# Editing a nanobody against a bacterial pleckstrin homology domain

The surface this nanobody covers is a stretch of β-strands and an adjoining loop, where aromatic side chains lie among charged ones. It belongs to a pleckstrin homology domain-containing protein from Bacillales.

Target sequence: MKWIAEMPYYKVGREIIGNEQITVIDERFIHLYADKITTRYHEFLIRELFDISYRHLGSTEGFLYLHTKHGIFSFSIKTDPTGFIKVVRAAINKKHEQH

Starting nanobody: QVQLVESGGGLVQAGGSLRLSCTASGRVFSIEFMAWFRQAPGKEREFLATVSAADDRTYYMDSVKGRFTISRDKGKNTVYLQMDSLKPEDTAVYYCTAVIFYGTPHQYWGQGTQVTVSS

In silico complex, binder last:
């Protein structure tokens, strides 16, 4: 299955290697398909999404928010999400134009 | 460190109205969003409505759109849910939630307030 758009995000984790706890950066992706959006651990139907938004922290750093019927999900990002947000909002609006 | 306290629940007849409020207190630095969820017995918690603190954009679940109105008072860190045309199916515990930014976004939940709609 081919995705329409991709947005990289990351997760900061901790692992025990030997006797020490270290910080691990795990790079992940949000993928937009025609009828759904997927993350590492979640899949949302587009009809279950109400909005996508972004809190800017630095030049390209920030948090991306998915507003869904199941809750608000946040994702740490390091790249400009403007294009991704635009495409996702268009997909949401298209699905929500049905009577 | 942050507490959300809901109020305004109670017993109401079908067709009636209630106004819920939820106040965030404690270390409330920057609210990103406030929202309402509900949970009926034996069912999963469901989203109802949210409001963005930045621009007051609102979003509603279709089942409550037109009957419920979310709003906030910026000066009091308070969100409201005006519930009109209540139905017995609206009987549930109503939970307030907020996403508050403090270095990273953190989500907090209230303890809930019971709403019972009699036929």
């Amino acid at each position: 299955m081919k995705w329409i758009a991709e947005m990289p995000y990351y997760k900061v984790g901790r692992e025990i290697i030997g006797n020490e706890q270290i910080t691990v950066i795990d790079e992940r992706f949000i993928h937009l398909y025609a009828d759904k959006i997927t993350t590492r651990y979640h899949e949302f139907l587009i009809r279950e999404l109400f909005d996508i938004s972004y809190r800017h922290l630095g030049s390209t750093e920030g948090f991306l928010y998915l507003h869904t019927k199941h809750g608000i999900f946040s994702f740490s990002i390091k790249t400009d999400p403007t294009g991704f947000i635009k495409v996702v909002r268009a997909a949401i609006n298209k699905k929500h134009e049905q009577h | 460190q942050v507490q959300l306290v809901e109020s305004g629940g109670g017993l109401v007849q079908a067709g009636g109205s209630l106004r819920l409020s939820c106040t965030a207190s404690g270390r409330v630095f920057s609210i990103e969003f406030m929202a309402w969820f509900r949970q009926a017995p034996g069912k999963e918690r469901e989203f109802l409505a949210t409001v963005s603190a930045a621009d007051d954009r609102t979003y509603y679940m279709d089942s409550v759109k037109g009957r419920f109105t979310i709003s906030r008072d910026k000066g009091k860190n308070t969100v409201y849910l005006q519930m009109d045309s209540l139905k017995p199916e609206d009987t549930a515990v109503y939970y307030c939630t907020a996403v508050i930014f403090y270095g990273t976004p953190h989500q907090y939940w209230g303890q809930g307030t019971q709403v019972t709609v009699s036929s």

Every structure and binding effect here is computed rather than measured. Numbering is sequential along each chain and follows no antibody scheme. Each mutant is made from the incumbent, the best binder so far.

## F33H and T104L

Q: After F33H and T104L, how well does this binder bind?

A: Probably about as well as before, so the starting design stays. In CDR1, H33 keeps phenylalanine's packing against target Y65, H67 and I72 and adds hydrogen bonds to target S53 and H67. In CDR3, L104 meets target F63 as threonine does. Binder E32 loses its hydrogen bond to target Y65, perhaps offsetting the gains.

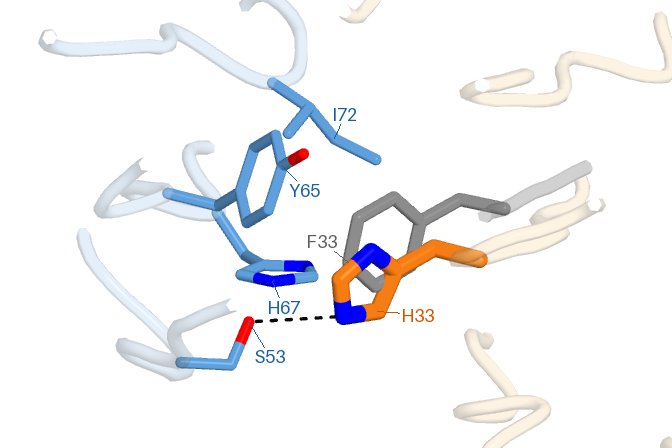
F33H beside target S53, Y65, H67 and I72, with the old side chain gray, the new one orange and target residues blue. Throughout, dashed lines are the polar contacts of just the one model drawn; some don't hold up in repeat predictions, and the text doesn't count them.

## F33I and F101I

Q: How do F33I and F101I affect the thermodynamic favourability of binding?

A: It is predicted to rise, and this mutant becomes the incumbent. I33 keeps the same partners, while I101 in CDR3 holds target R55 and F63 but leaves target L57. Binder E44 gains a salt bridge to target K69, and binder V99 reaches target Y65. The smaller side chains may let the binder settle differently.

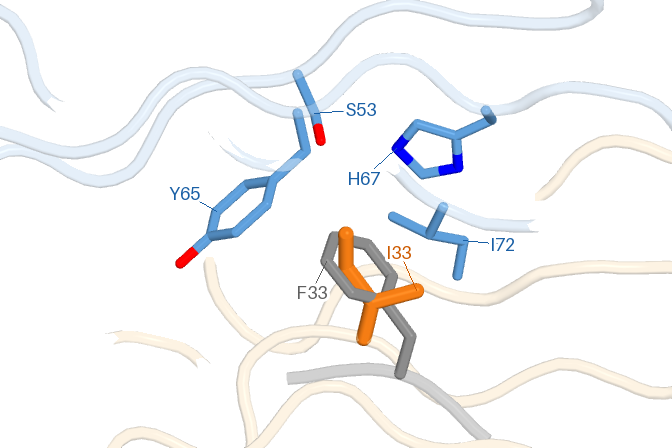
F33I beside target S53, Y65, H67 and I72.

## S52E and V99P

Q: What's the verdict on S52E and V99P?

A: Unfavourable, with weaker predicted binding. In the incumbent, S52 in CDR2 grazes target S53 and H67, and V99 in CDR3 rests against target Y65 and I72. The mutant cannot be placed reliably, so a crowded glutamate or a backbone distorted by proline is only a possible cause.

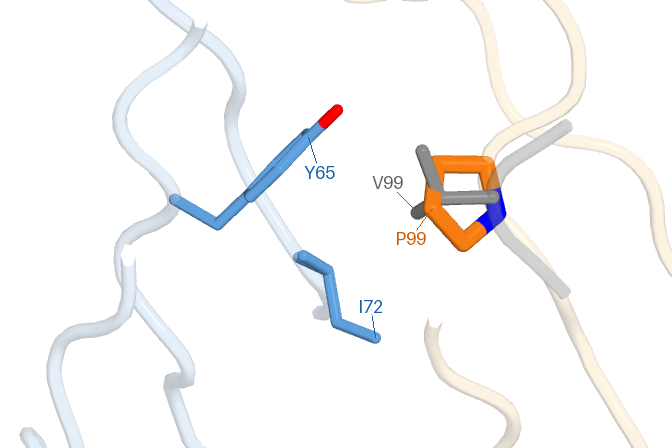
V99P laid onto the incumbent's pose, with target Y65 and I72.

## I33F, R57K and Y59W

Q: Claim: the mutant with I33F, R57K and Y59W binds better than the incumbent. Agree or disagree?

A: Agree; it is predicted to bind far better, and all three edits carry forward. In CDR2, Y59 packs only against target F50, whereas W59 also covers target D51 and H67 and hydrogen-bonds to D51. K57 keeps arginine's salt bridge to target D51, and F33 keeps isoleucine's partners. The broad indole, with its NH donor, plausibly suits this aromatic and acidic patch, though its effect is not isolated.

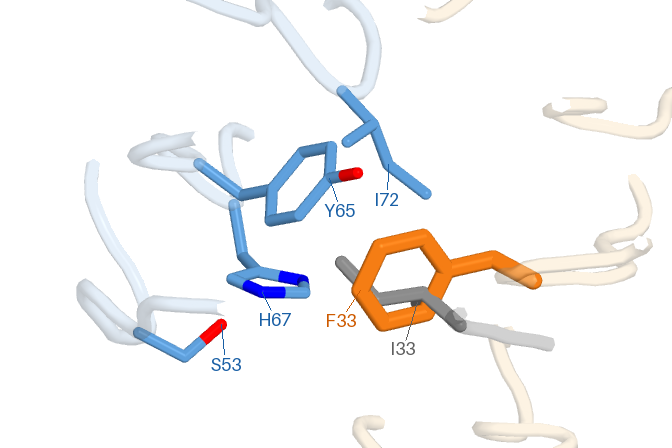
I33F beside target S53, Y65, H67 and I72.

## S30T and K57N

Q: If the binder carried S30T and K57N, would binding get stronger?

A: No, it is expected to weaken. Neutral N57 gives up the salt bridge to target D51, which probably costs more than is gained by removing a positive charge near target R89. T30 in CDR1 merely brushes target R55, where serine has no lasting contact.

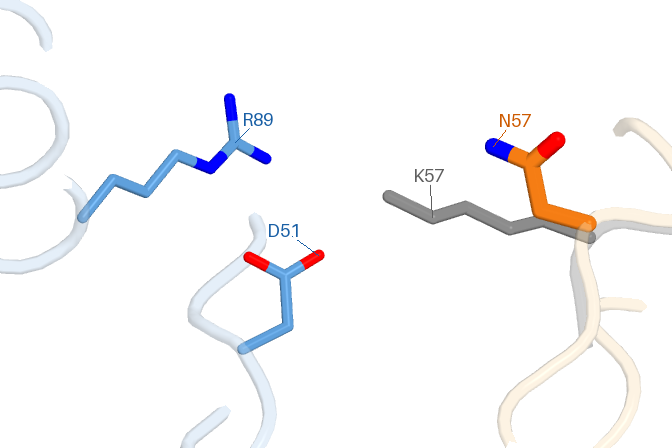
K57N with target D51 and R89.

## K57D and P105A

Q: After K57D and P105A, how well does this binder bind?

A: Probably far less well, and no dependable pose emerges. Aspartate would put a negative charge by target D51, lysine's former partner. Alanine removes the CDR3 proline ring that lies against target F63, Y65 and S74. Repulsion, lost packing and a looser loop could all contribute.

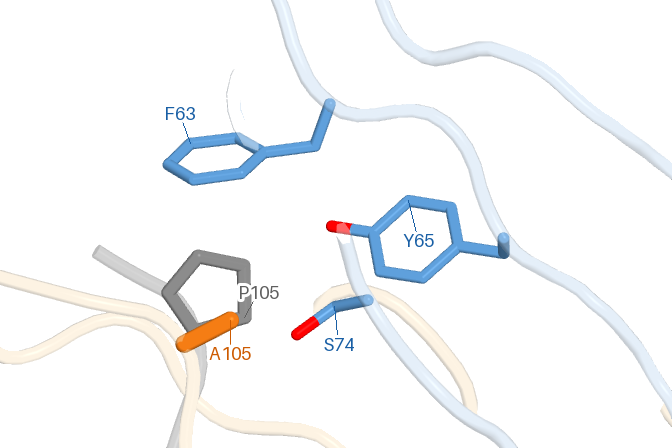
P105A with target F63, Y65 and S74.

## F33H, T104M and P105T

Q: How do F33H, T104M and P105T affect the favourability of binding?

A: It drops sharply in the prediction, leaving the pose uncertain. The edits alter F33's ring against target Y65, H67 and I72, along with both T104 and P105 on target F63. Since the earlier mutant at 33 and 104 is tolerated, suspicion falls on losing proline, although the background and the residue at 104 differ.

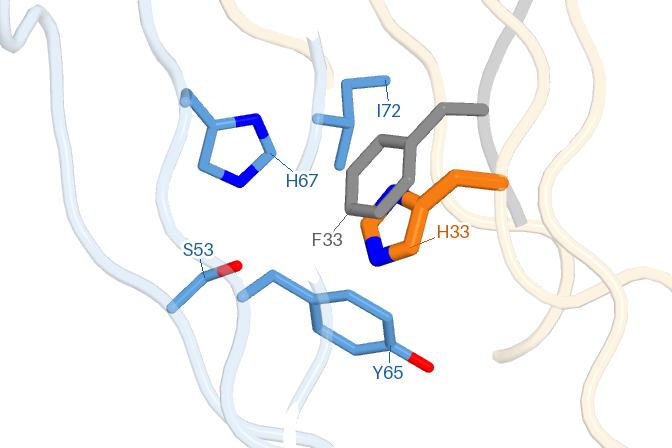
F33H beside target S53, Y65, H67 and I72.

## F33W and K57H

Q: What's the verdict on F33W and K57H?

A: Strongly unfavourable, with much weaker computed binding and no trustworthy pose. Tryptophan may fit poorly where phenylalanine meets target Y65, H67 and I72. Histidine, shorter than lysine and mostly neutral, is unlikely to preserve the salt bridge to target D51.

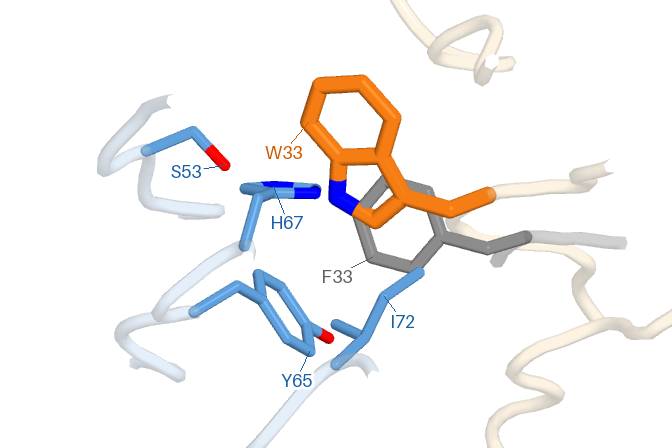
F33W beside target S53, Y65, H67 and I72.

## F33M and P105M

Q: Claim: the mutant with F33M and P105M beats the incumbent. Agree or disagree?

A: Disagree; it is modelled to bind far worse. Both original rings press against target Y65, and flexible methionines may fail to reproduce their shape. Without a reliable pose, this remains conjecture.

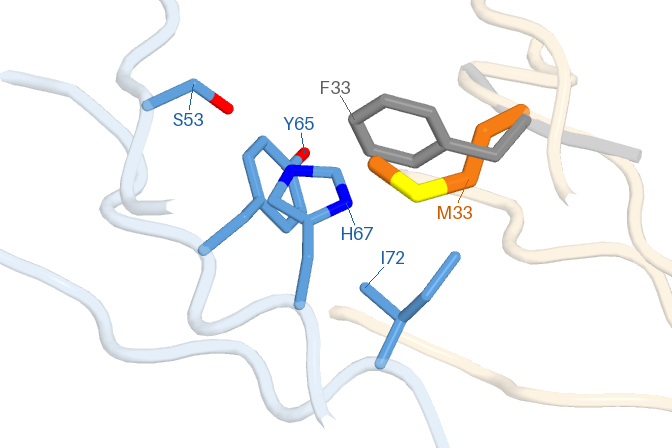
F33M laid onto the incumbent's pose, with target S53, Y65, H67 and I72.

## W59Y and I101L

Q: If the binder carried W59Y and I101L, would binding get stronger?

A: No, it is predicted to weaken greatly. Y59 retains target F50 but loses the packing against target D51 and H67 and the hydrogen bond to D51. L101 meets target R55 and F63 just as isoleucine does. The contacts point toward position 59, though leucine's different branching may matter too.

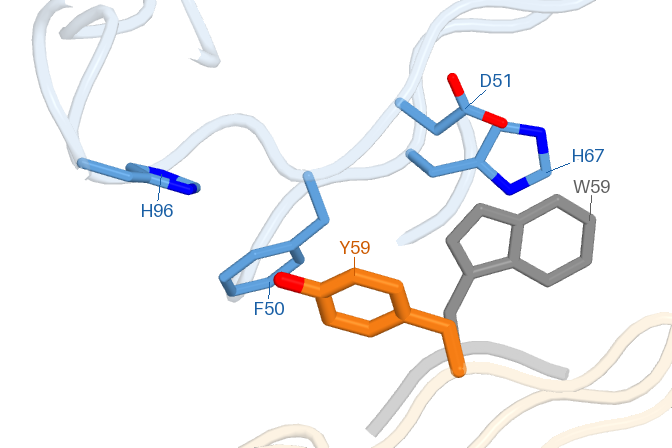
W59Y with target F50, D51, H67 and H96.

## K57Y, W59F and V99I

Q: After K57Y, W59F and V99I, how well does this binder bind?

A: Probably much less well. Y57 only skims target D51, with no salt bridge, and F59 keeps target F50 alone. I99 contacts target I72 as valine does, while binder F47 loses target F50. Releasing target D51 from both CDR2 positions is a likely cause.

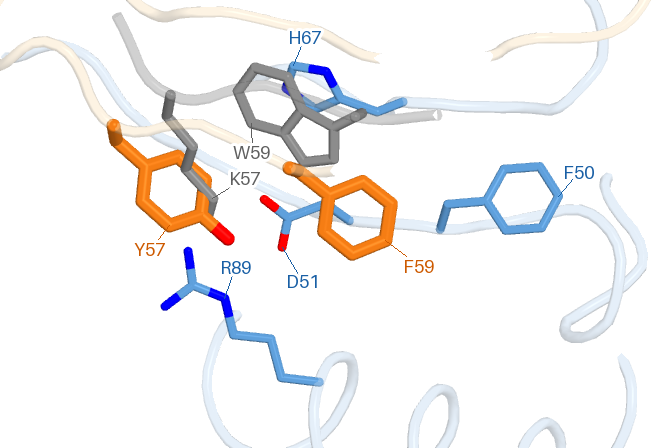
W59F and K57Y with target F50, D51, H67 and R89.

## S30A and E32T

Q: How do S30A and E32T affect the thermodynamic favourability of binding?

A: It is computed to fall steeply, and no clear pose results. S30 has no stable contact to lose, but E32 lies against target R55 and Y65, forming a salt bridge to the first and a hydrogen bond to the second. Short, uncharged threonine probably cannot replace it.

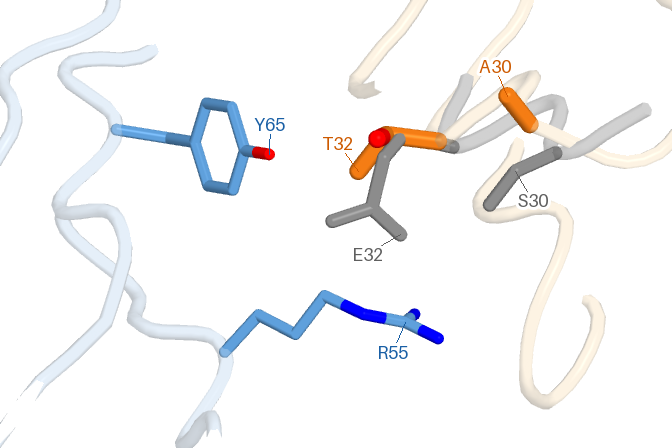
E32T and S30A laid onto the incumbent's pose, with target R55 and Y65.

## T50S and Q107H

Q: What's the verdict on T50S and Q107H?

A: Favourable: predicted binding improves, and both edits join the incumbent. Lacking threonine's methyl group, S50 in CDR2 eases away from target I72. H107 in CDR3 keeps a faint contact with target I72 and also grazes target S74. Framework F47 gains packing against target H70 and G71 but loses its backbone hydrogen bond to target K69. These mixed changes do not clearly explain the gain.

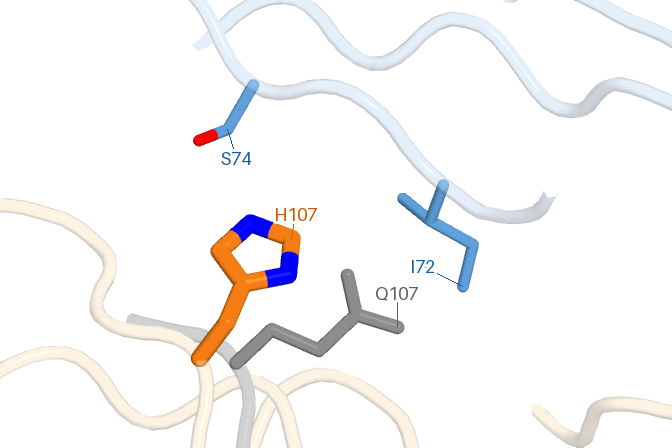
Q107H with target I72 and S74.

## F33W and G103R

Q: Claim: the mutant with F33W and G103R is a better binder than the incumbent. Agree or disagree?

A: Disagree; its predicted binding is far worse. W33 still meets target Y65, H67 and I72, and R103 in CDR3, like glycine, hardly reaches target F63. Binder F47 loses target H70, but the contacts explain little. Extra bulk at 33 or lost flexibility at 103 may be responsible.

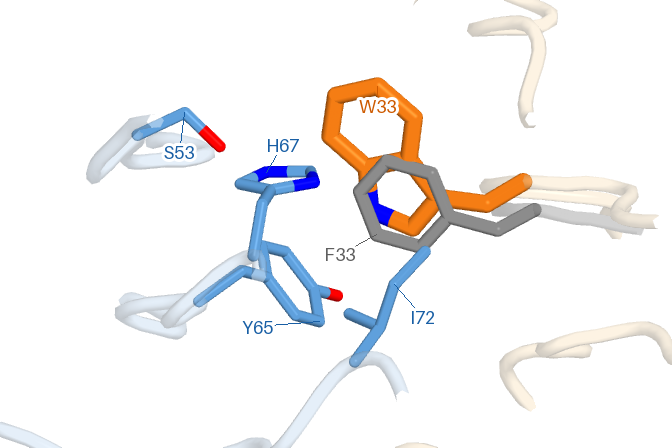
F33W beside target S53, Y65, H67 and I72.

## E32A, F33H and I101Q

Q: If the binder carried E32A, F33H and I101Q, would binding get stronger?

A: No, it is expected to be much weaker, with the pose unresolved. Alanine cannot make glutamate's polar bonds to target R55 and Y65. Histidine and glutamine also bring polar groups to sites of hydrophobic packing, against target I72 and F63 respectively, which may add to the loss.

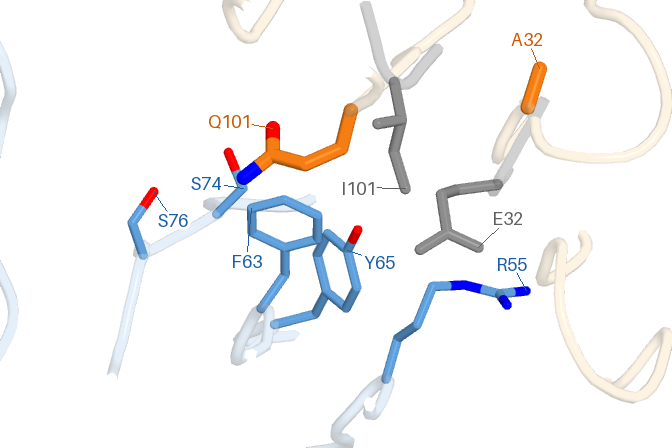
I101Q and E32A laid onto the incumbent's pose, with target R55, F63, Y65, S74 and S76.

## A54Y and I101V

Q: After A54Y and I101V, how well does this binder bind?

A: Probably about as well as before, so the incumbent stays. In CDR2, A54 just reaches target R55, and Y54 finds no steady partner. V101 preserves the packing against target F63, although binder T104 loses it. A smaller branched side chain seems tolerable at 101.

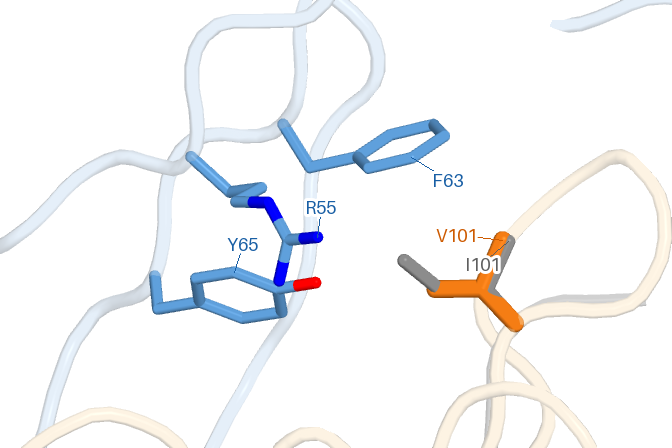
I101V with target R55, F63 and Y65.

## What this target wants

The best design overall carries T50S, R57K, Y59W, F101I and Q107H. It is predicted to bind far better than the start, with a confidently modelled interface.

Final nanobody: QVQLVESGGGLVQAGGSLRLSCTASGRVFSIEFMAWFRQAPGKEREFLASVSAADDKTWYMDSVKGRFTISRDKGKNTVYLQMDSLKPEDTAVYYCTAVIIYGTPHHYWGQGTQVTVSS

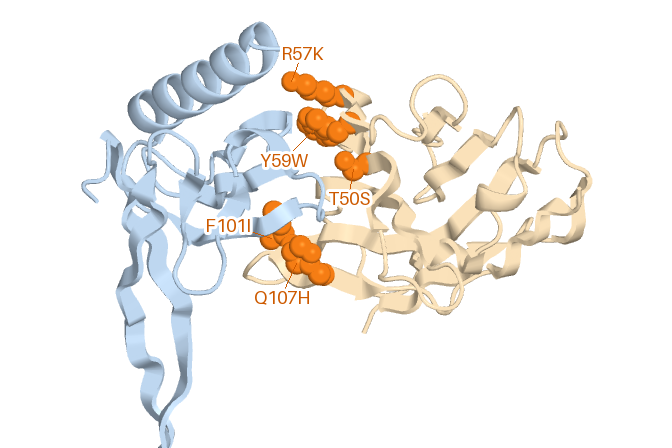
The final complex, with the target pale blue, the binder pale orange and side chains that differ from the start as orange spheres.

The predictions favour complementary charges around a hydrophobic centre: binder E32 pairs with target R55, and a positive residue at binder position 57 with target D51. Binder F33 covers target Y65, H67 and I72, while the large ring of W59 spans target F50, D51 and H67. In CDR3, isoleucine or valine at 101 and proline at 105 suit target F63. Framework F37, F47 and M61 cover the target loop from K69 to G71.

Because the edits come in groups, these preferences are inferences. The predictions argue against removing the charge at binder position 32 or 57, shrinking W59, enlarging F33 to tryptophan or replacing P105.